# A minibinder against the UPF0301 protein CML89_05690

The binder covered a surface of the UPF0301 protein CML89_05690, from a Rhodobiaceae bacterium, where short helices and loops formed a hydrophobic patch rimmed by lysines and aspartates. All structures and binding outcomes described here were computed, not measured.

Target sequence: MDKNITFEGSLLIASKSMPDPRFSKSVILLINFSSDGAMGIVLNRPHKINLKDVLKDMNISQISLNANIPIFNGGPVSIDKGFLLHNSEIILEDSIEINGANCFLNSSKDSLSSLCMEEINSGVNLYLGCCGWSPGQLENELKSNDWIISNADTDLIFNGNYNSIWERAIERIGFNINNLSNESGIA

Starting binder, 68 residues: MSEEEKERVRRRAREAIEELDELKRENPGIDELSFAIMKAILEKAVEDPDDELEAQLEYIRAKIERLR

Backbone model:
């Protein structure tokens, strides 16, 4: 692996051999990855709850975004924590840029309020909860080829149908399903 | 889900909303974004319960208990 490619900010794309059916065809944004473990956000598991339902409970009455988009289940851990991913060019002080991909992570109510008041066609996705890995666990799963690592891309996260993120990510890695030339096909 | 099961979920969701509101009053520094999301989930479970929302409801209730 090239040392310029960091795992933090990368996508974990469930391989076809993923043994855990809860993660079949899942795509995870890896937020933290170290010898102490890892944390990520599942990108393609929508809830029945729309963004407007959350904004109503936050007493935000003026919005310029289409708030009929779903919020997402980011994973079963820390369900008391919300995460914003957005691609707005507006600088929000608490946002963390993901791997230079014009995709930003934030977890504040004020940031959500600011994004909802903007008249721009930026993407805003809201996630509740995250996934966690114990020390060594993600490394073992990668060794077992449970996941394929790819760079994050705002087009994958925000453009179009969230139901197709896994398929689009697999296609971006090239012809992995139909191509035997990569590492899995070199035997 | 039967109508009896739906009404049980509605009742438990309303209880969880009260518990969540109390937790917020007792802990004003709680993550406001997560609070709003959890409350929206619980309100949806009152409005239109199903198996997935019941699972989310029970997870939220367990989390509230751990935070007390």
């Amino acid at each position: 692996m090239d040392k310029n490619i960091t795992f933090e900010g990368s996508l974990l794309i469930a391989s076809k051999s993923m043994p855990d059916p809860r993660f079949s065809k899942s795509v995870i944004l890896l937020i933290n990855f170290s010898s102490d473990g890892a944390m990520g956000i599942v990108l393609n598991r929508p809830h029945k709850i729309n963004l407007k339902d959350v904004l109503k409970d936050m007493n935000i009455s003026q919005i310029s975004l289409n708030a009929n988009i779903p919020i997402f289940n980011g994973g079963p851990v820390s369900i008391d924590k919300g995460f914003l991913l957005h691609n707005s060019e507006i600088i929000l002080e608490d946002s963390i840029e993901i791997n230079g991909a014009n995709c930003f992570l934030n977890s504040s109510k004020d940031s959500l309020s600011s994004l909802c008041m903007e008249e721009i066609n930026s993407g805003v996705n809201l996630y509740l909860g995250c996934c966690g890995w114990s020390p060594g666990q993600l490394e073992n799963e990668l060794k077992s080829n449970d996941w394929i690592i790819s760079n994050a891309d705002t087009d994958l996260i925000f453009n179009g149908n969230y139901n197709s993120i896994w398929e689009r990510a697999i296609e971006r890695i090239g012809f992995n399903i139909n191509n035997l030339s990569n590492e899995s096909g070199i035997a | 889900m039967s109508e009896e099961e739906k009404e049980r979920v509605r009742r438990r969701a309303r209880e969880a909303i009260e518990e969540l509101d109390e937790l917020k009053r007792e802990n004003p520094g709680i993550d406001e974004l997560s609070f709003a999301i959890m409350k929206a989930i619980l309100e949806k479970a009152v409005e239109d319960p199903d198996d997935e929302l019941e699972a989310q409801l029970e997870y939220i209730r367990a989390k509230i208990e751990r935070l007390r």

The binder's second helix laid Leu33 and Ile37 on the patch, which included target Val54, Leu126 and Leu128. The following loop met target Lys48, and the third helix reached target Ile79 and Asp80. Each candidate was made by editing the template, the best binder so far, and was compared with it.

## 1. Candidate I41F/D50E/E52R

Binder Ile41, in the second helix, grazed target Ile49 and Leu128. Asp50, in the loop, paired with target Lys48, while Glu52, in the third helix, brushed target His47. Predicted binding was severely impaired. No credible pose emerged, so neither the added bulk nor the charge reversal could be singled out.

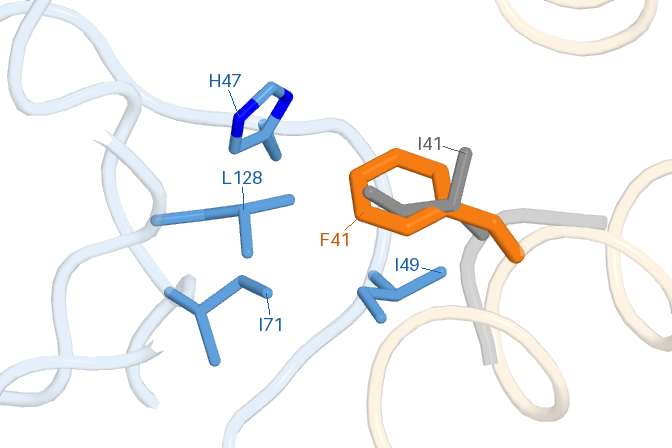
I41F near target His47, Ile49, Ile71 and Leu128, with the old side chain gray, the new one orange and target residues blue. Here and below, any dashes link polar atoms that lie close in one sampled model; the text follows the consensus of the predictions, so the two can differ.

## 2. Candidate D50N/E52P

These edits removed two binder acids, the partner of target Lys48 and the neighbor of target His47. The computed verdict was strongly detrimental. The complex had no reliable pose; asparagine cannot form a salt bridge, and proline may have disturbed the start of the third helix.

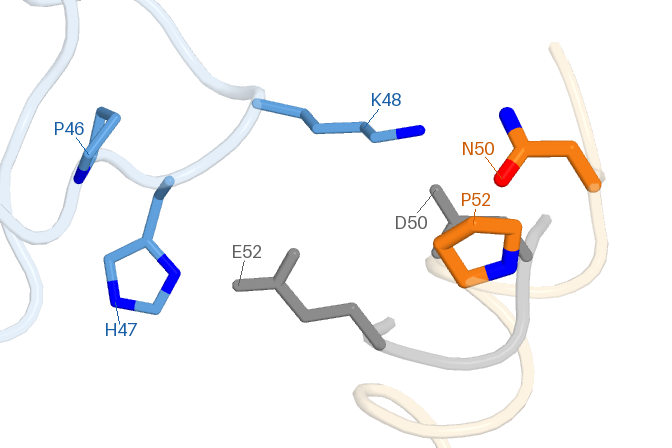
D50N and E52P beside target Pro46, His47 and Lys48.

## 3. Candidate K63R/L67I

In the binder's third helix, Lys63 formed a salt bridge with target Asp80, and Leu67 had no lasting contact. The pair appeared to boost binding in the prediction and entered the template. Arg63 kept the bridge, while Ile67 stayed clear of the target. Arginine's broad guanidinium group may suit the carboxylate better, although the contacts showed no difference.

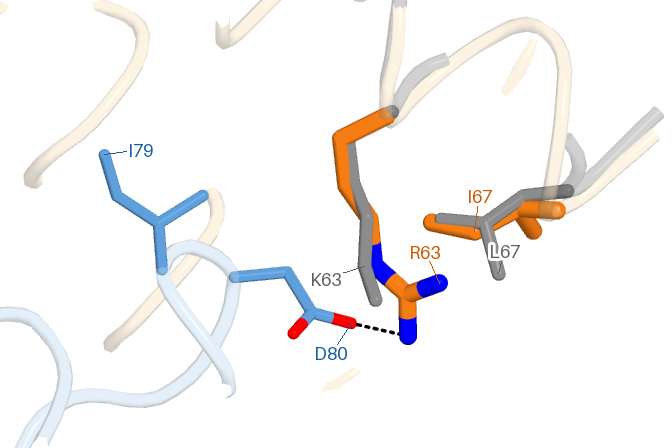
K63R and L67I with target Ile79 and Asp80.

## 4. Candidate A40F/I41V/Q56L

Binder Ala40 rested on target Val54, Ile41 lay on target Leu128, and Gln56 hydrogen-bonded to target His47. The expected consequence was weaker binding. Phe40 reached target Ile49, Asp53, Val54 and Asp57, but Val41 only skimmed the surface and Leu56 could not hydrogen-bond. Binder Glu32 also lost its bridge to target Lys109. Together, these losses probably outweighed the ring's wider reach.

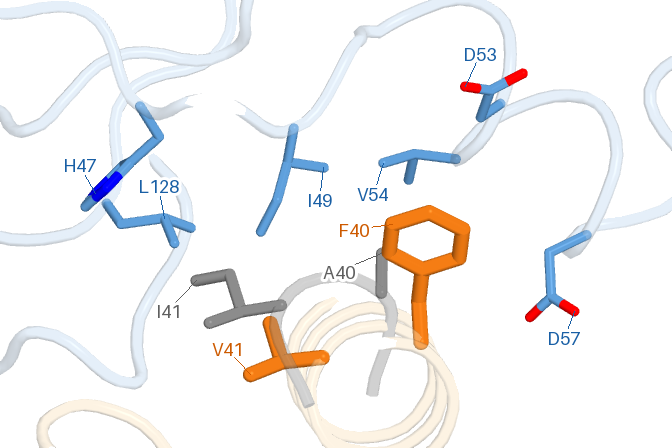
A40F and I41V among target Ile49, Asp53, Val54, Asp57 and Leu128.

## 5. Candidate K39R/R63K

Binder Lys39, in the second helix, lightly touched target Asp57, and Arg63 bridged to target Asp80. Modelled binding was impaired. Arg39 gained a salt bridge with Asp57, but Lys63 lost the one with Asp80 and settled on target Ile79. This fitted a preference for arginine at position 63 without proving it.

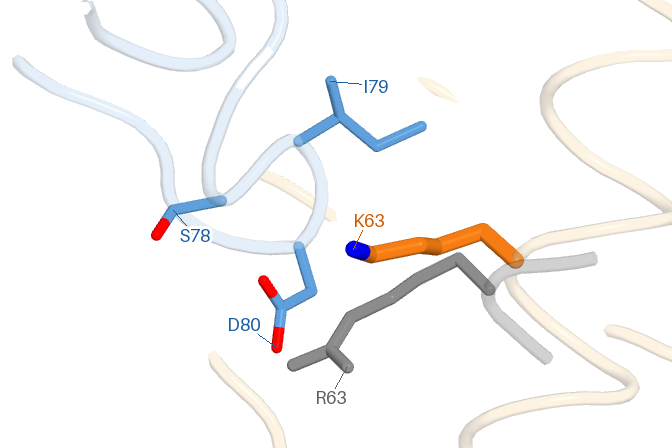
R63K beside target Ser78, Ile79 and Asp80.

## 6. Candidate S34Q/A40E

Binder Ser34 hydrogen-bonded to the backbone of target Asp80, Lys81 and Gly82, while Ala40 sat on target Val54. The prediction judged the variant detrimental. The binder moved elsewhere, placing Gln34 against target Thr6, Phe7 and Phe33, and Glu40 near target Lys143. The longer side chains may have fitted the original site poorly.

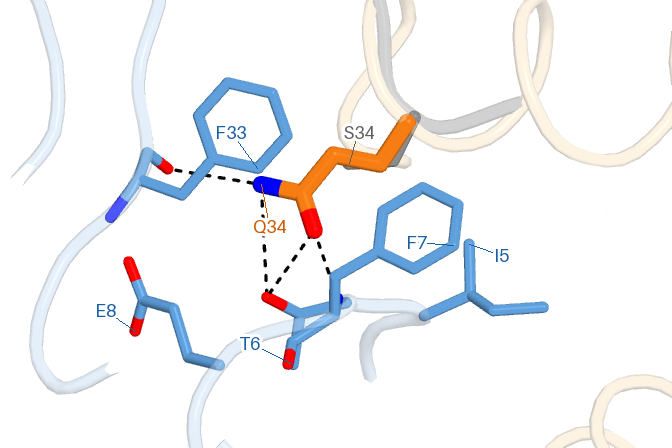
S34Q near target Thr6, Phe7 and Phe33, with the old binder laid onto the new pose.

## 7. Candidate A40L/E52V

Binder Ala40 contacted target Val54, whereas Glu52 had no persistent partner. By computation, the edits appeared to compromise binding severely. No dependable pose remained to explain this, though valine is a poor helix former and may have unsettled the third helix.

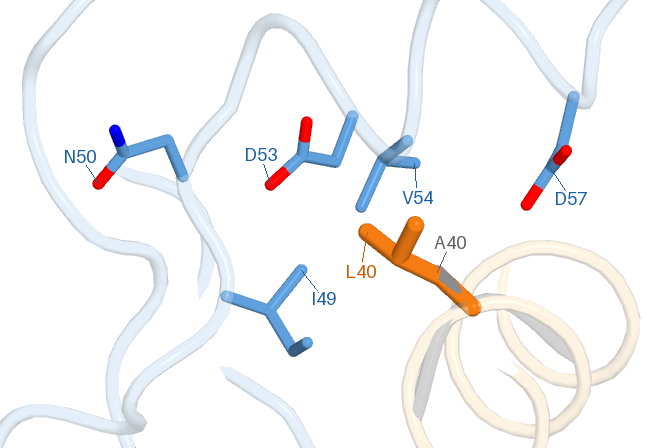
A40L laid onto the earlier pose, near target Ile49, Asp53, Val54 and Asp57.

## 8. Candidate E43D/E52L

Binder Glu43, in the second helix, lay near the like charge of target Asp57, and Glu52 was without a stable contact. Predicted binding worsened sharply, leaving no convincing pose. Asp43 retained the negative charge, and every candidate that replaced Glu52 had now fared very poorly, though always with other edits present.

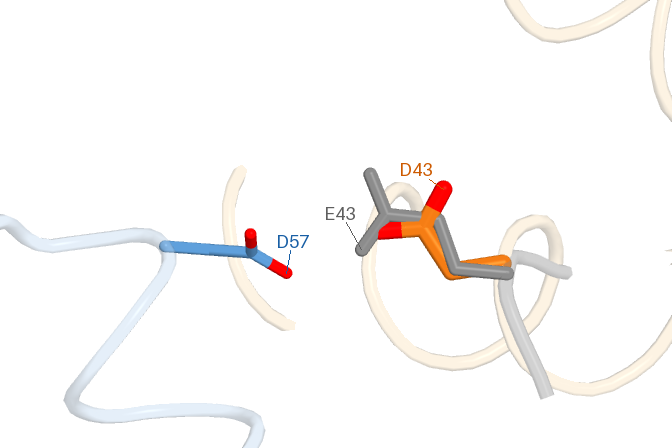
E43D with target Asp57.

## 9. Candidate E43K/A55V

Here the binder charge facing target Asp57 was reversed, and Ala55, a third-helix residue with no regular contact, was enlarged. Binding was predicted to be preserved, and the template stood. Lys43 formed a salt bridge with Asp57, while Val55 found no partner. The contacts did not explain why the bridge brought no net gain.

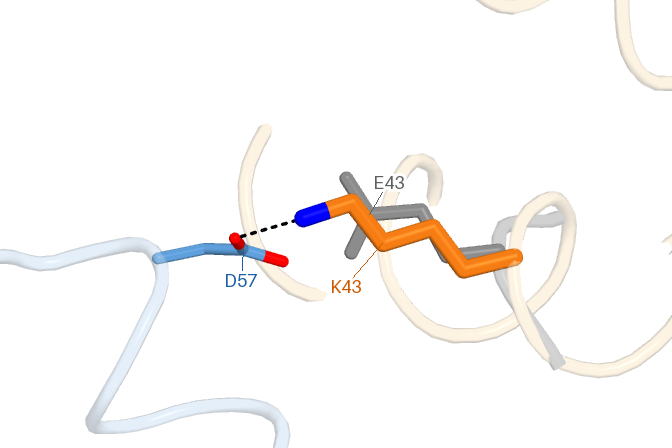
E43K with target Asp57.

## 10. Candidate I30L/F35Y/A36G

Binder Ile30, in a loop, and Phe35, in the second helix, made no sustained contact; Ala36 lay against target Met58. The modelled verdict was detrimental. Leu30 and Tyr35 remained unengaged, and Gly36 only grazed target Val54 and Met58. Losing the methyl group plausibly loosened both the packing and the helix.

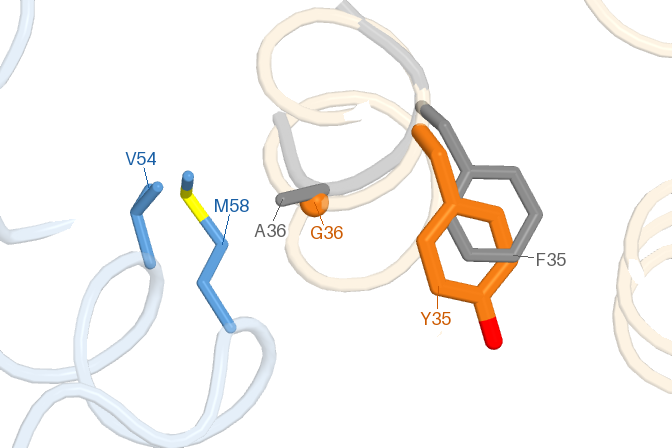
A36G and F35Y near target Val54 and Met58.

## 11. Candidate A40D/I41N

Polar residues replaced binder Ala40 and Ile41, which covered target Val54 and Leu128. The edits appeared neutral in the model and were not kept. The pose changed, however, and neither new residue held a contact, so the result did not show that the hydrophobic patch accepted polar groups.

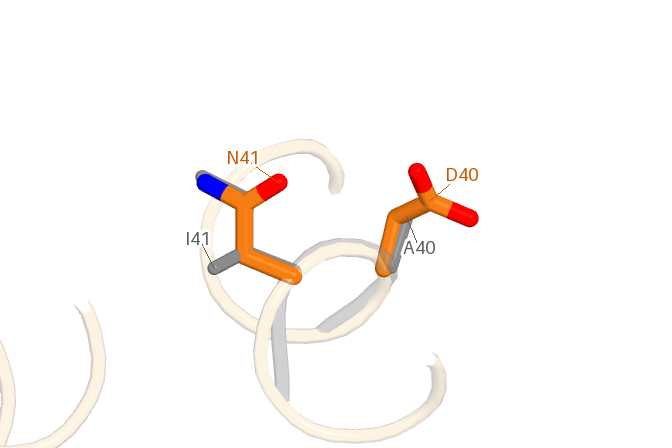
A40D and I41N, with the old binder laid onto the new pose and no target residue close enough to draw.

## 12. Candidate L33W/I37Q/D50E

Binder Leu33 touched target Met58, Gly82, Ser107 and Leu126; Ile37 covered target Val54, Leu126 and Leu128; and Asp50 paired with target Lys48. Expected binding fell steeply, with no trustworthy pose. Crowding by tryptophan, burial of an amide or the longer loop acid could each have contributed.

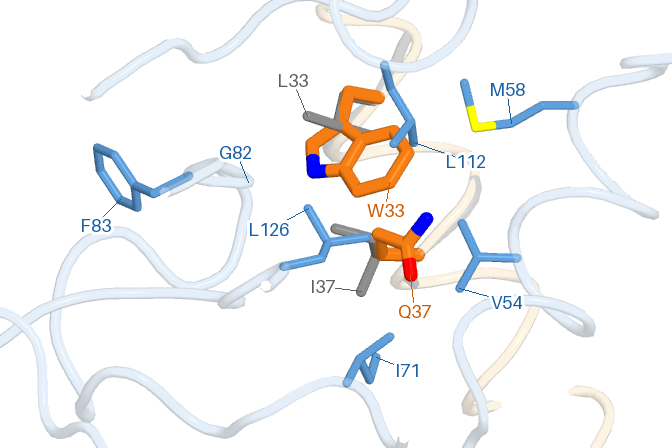
L33W and I37Q laid onto the earlier pose, among target Val54, Met58, Gly82 and Leu126.

## 13. Candidate A40L/I67L

Binder Ala40 lay on target Val54, and Ile67 stood apart from the interface. Computed binding was preserved, leaving the template unchanged. Leu40 spread over target Ile49, Asp53, Val54 and Asp57, but binder Glu32 gave up target Lys109, which Asp31 took over. Leucine thus seemed tolerable here, casting suspicion on E52V in candidate 7.

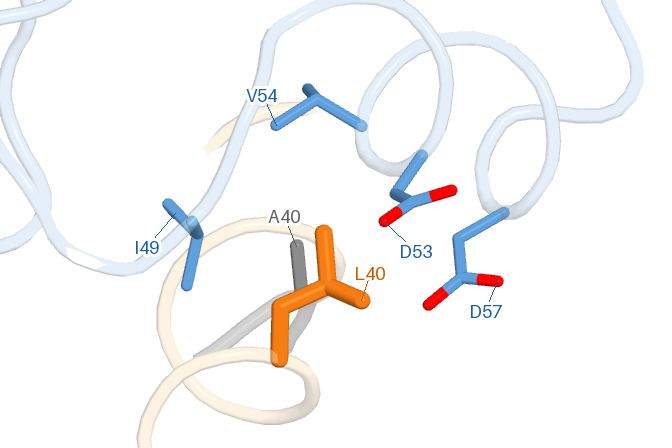
A40L against target Ile49, Asp53, Val54 and Asp57.

## 14. Candidate I37V/E43R/I67L

Binder Ile37 covered target Val54, Leu126 and Leu128, Glu43 faced target Asp57, and Ile67 had no steady partner. The predicted verdict was beneficial, and all three edits joined the template. Arg43 bridged to Asp57, Val37 touched target Asp80 and Leu128, and binder Gln56 gained a hydrogen bond to target Asn73. Replacing repulsion with attraction probably helped, although lysine's neutral showing in candidate 9 suggested that charge was not the whole explanation.

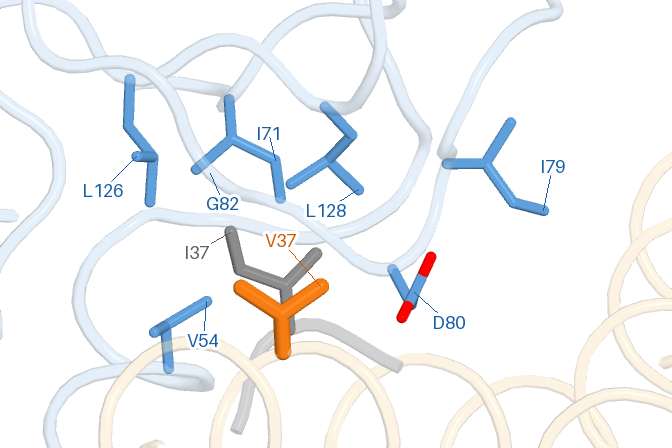
I37V near target Val54, Asp80, Leu126 and Leu128.

## 15. Candidate D48S/Y59F

Binder Asp48, in the loop, held target Lys48 through a salt bridge and a backbone hydrogen bond. Tyr59, in the third helix, lay along target Ser78, Ile79 and Asp80, hydrogen-bonding to the last. The edits appeared to compromise modelled binding. Ser48 disengaged, Phe59 retained only Ile79, and the binder's hydrogen bonds to target Asn73 vanished. The missing carboxylate and hydroxyl were both plausible causes.

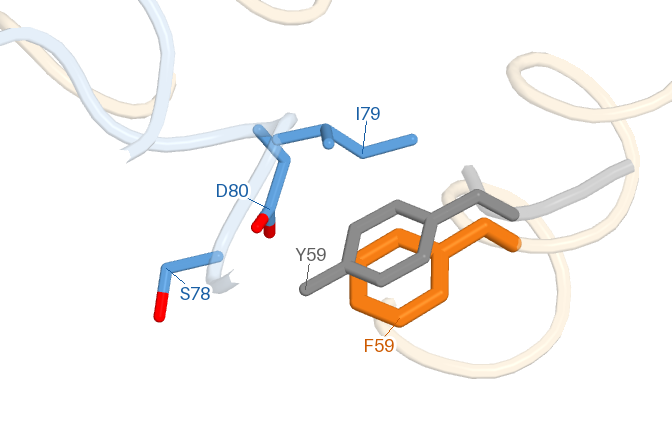
Y59F beside target Ser78, Ile79 and Asp80.

## 16. Candidate S34G/A40D

Binder Ser34 hydrogen-bonded to the backbone of target Asp80, and Ala40 contacted target Ile49 and Val54. Predicted binding deteriorated greatly, and no pose could be assigned with confidence. Glycine may have weakened the helix, while Asp40 would have faced hydrophobic residues flanked by target Asp53 and Asp57.

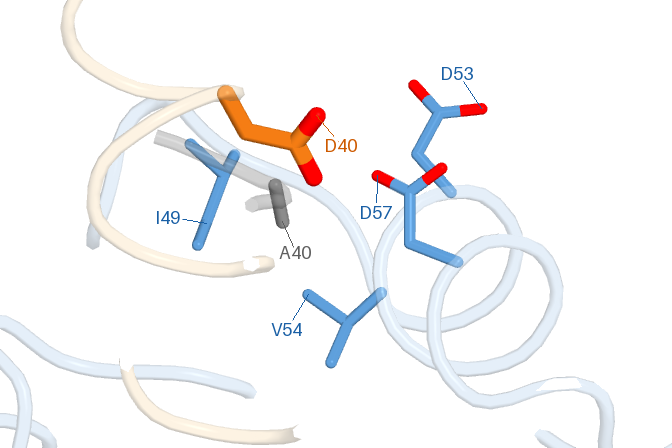
A40D near target Ile49, Asp53, Val54 and Asp57.

## 17. Candidate S34D/V37I

Binder Ser34 bonded to the backbone of target Asp80, and Val37 rested on target Asp80 and Leu128. Binding was predicted to improve, and this became the template. Asp34 formed a salt bridge with target Lys81 despite the nearby charge of Asp80. Ile37 kept valine's partners, and binder Phe35 and Ala36 gained contact with target Asp57. The new ion pair and fuller packing may both have helped.

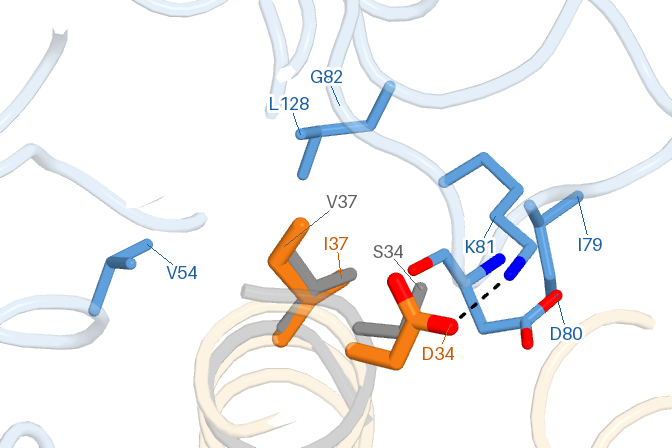
S34D and V37I near target Asp80, Lys81 and Leu128.

## 18. Candidate E32V/L53F

Binder Glu32, in the second helix, paired with target Lys109, and Leu53, in the third, leaned on target Lys48. The computed verdict was inconsequential, so the template was retained. Val32 touched target Met58 and Lys109, and Phe53 reached target Ile49. This added packing apparently offset the lost salt bridges of binder Glu32 and Asp48.

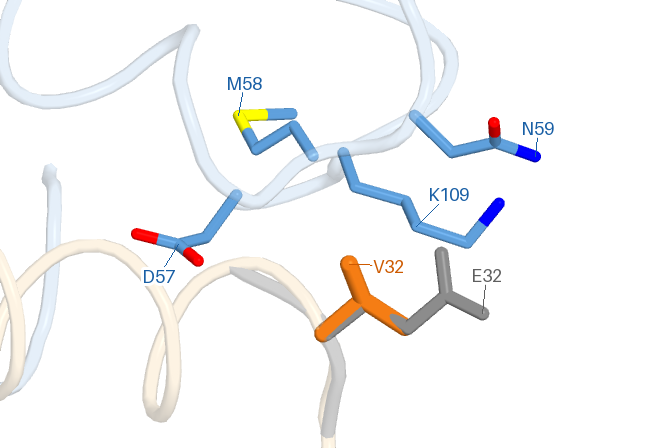
E32V near target Asp57, Met58, Asn59 and Lys109.

## What the target favors

Candidate 17 was the best design, predicted to bind far better than the start and with a confidently modelled interface. Its net edits were S34D/E43R/K63R.

Final binder: MSEEEKERVRRRAREAIEELDELKRENPGIDELDFAIMKAILRKAVEDPDDELEAQLEYIRARIERLR

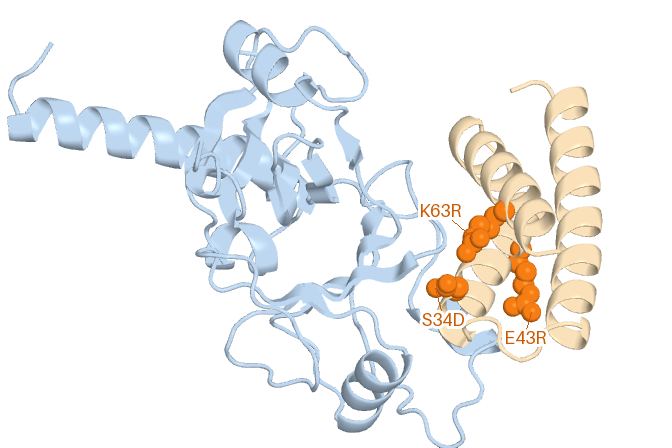
The final complex, with the target pale blue, the binder pale orange and side chains that differ from the start as orange spheres.

The predictions favored a compact hydrophobic center, with binder Leu33, Ala36, Ile37 and Ala40 facing the region around target Val54, Met58 and Leu128. Valine at position 37 and leucine at 40 were tolerated.

At the rim they favored complementary charges: binder Asp34 for target Lys81, Lys39 and Arg43 for target Asp57, Arg63 for target Asp80, Glu32 for target Lys109, and Asp48 and Asp50 for target Lys48. Binder Tyr59 supplied both packing and a hydrogen bond along the target loop at Ser78 and Ile79.

Because edits came in groups, the warnings remain inferences. The predictions argued against replacing binder Asp50 or Glu52, placing glycine at 34 or 36, and introducing acids at 40 or polar groups at 37. Larger hydrophobic side chains brought no predicted gain when existing salt bridges were lost alongside them.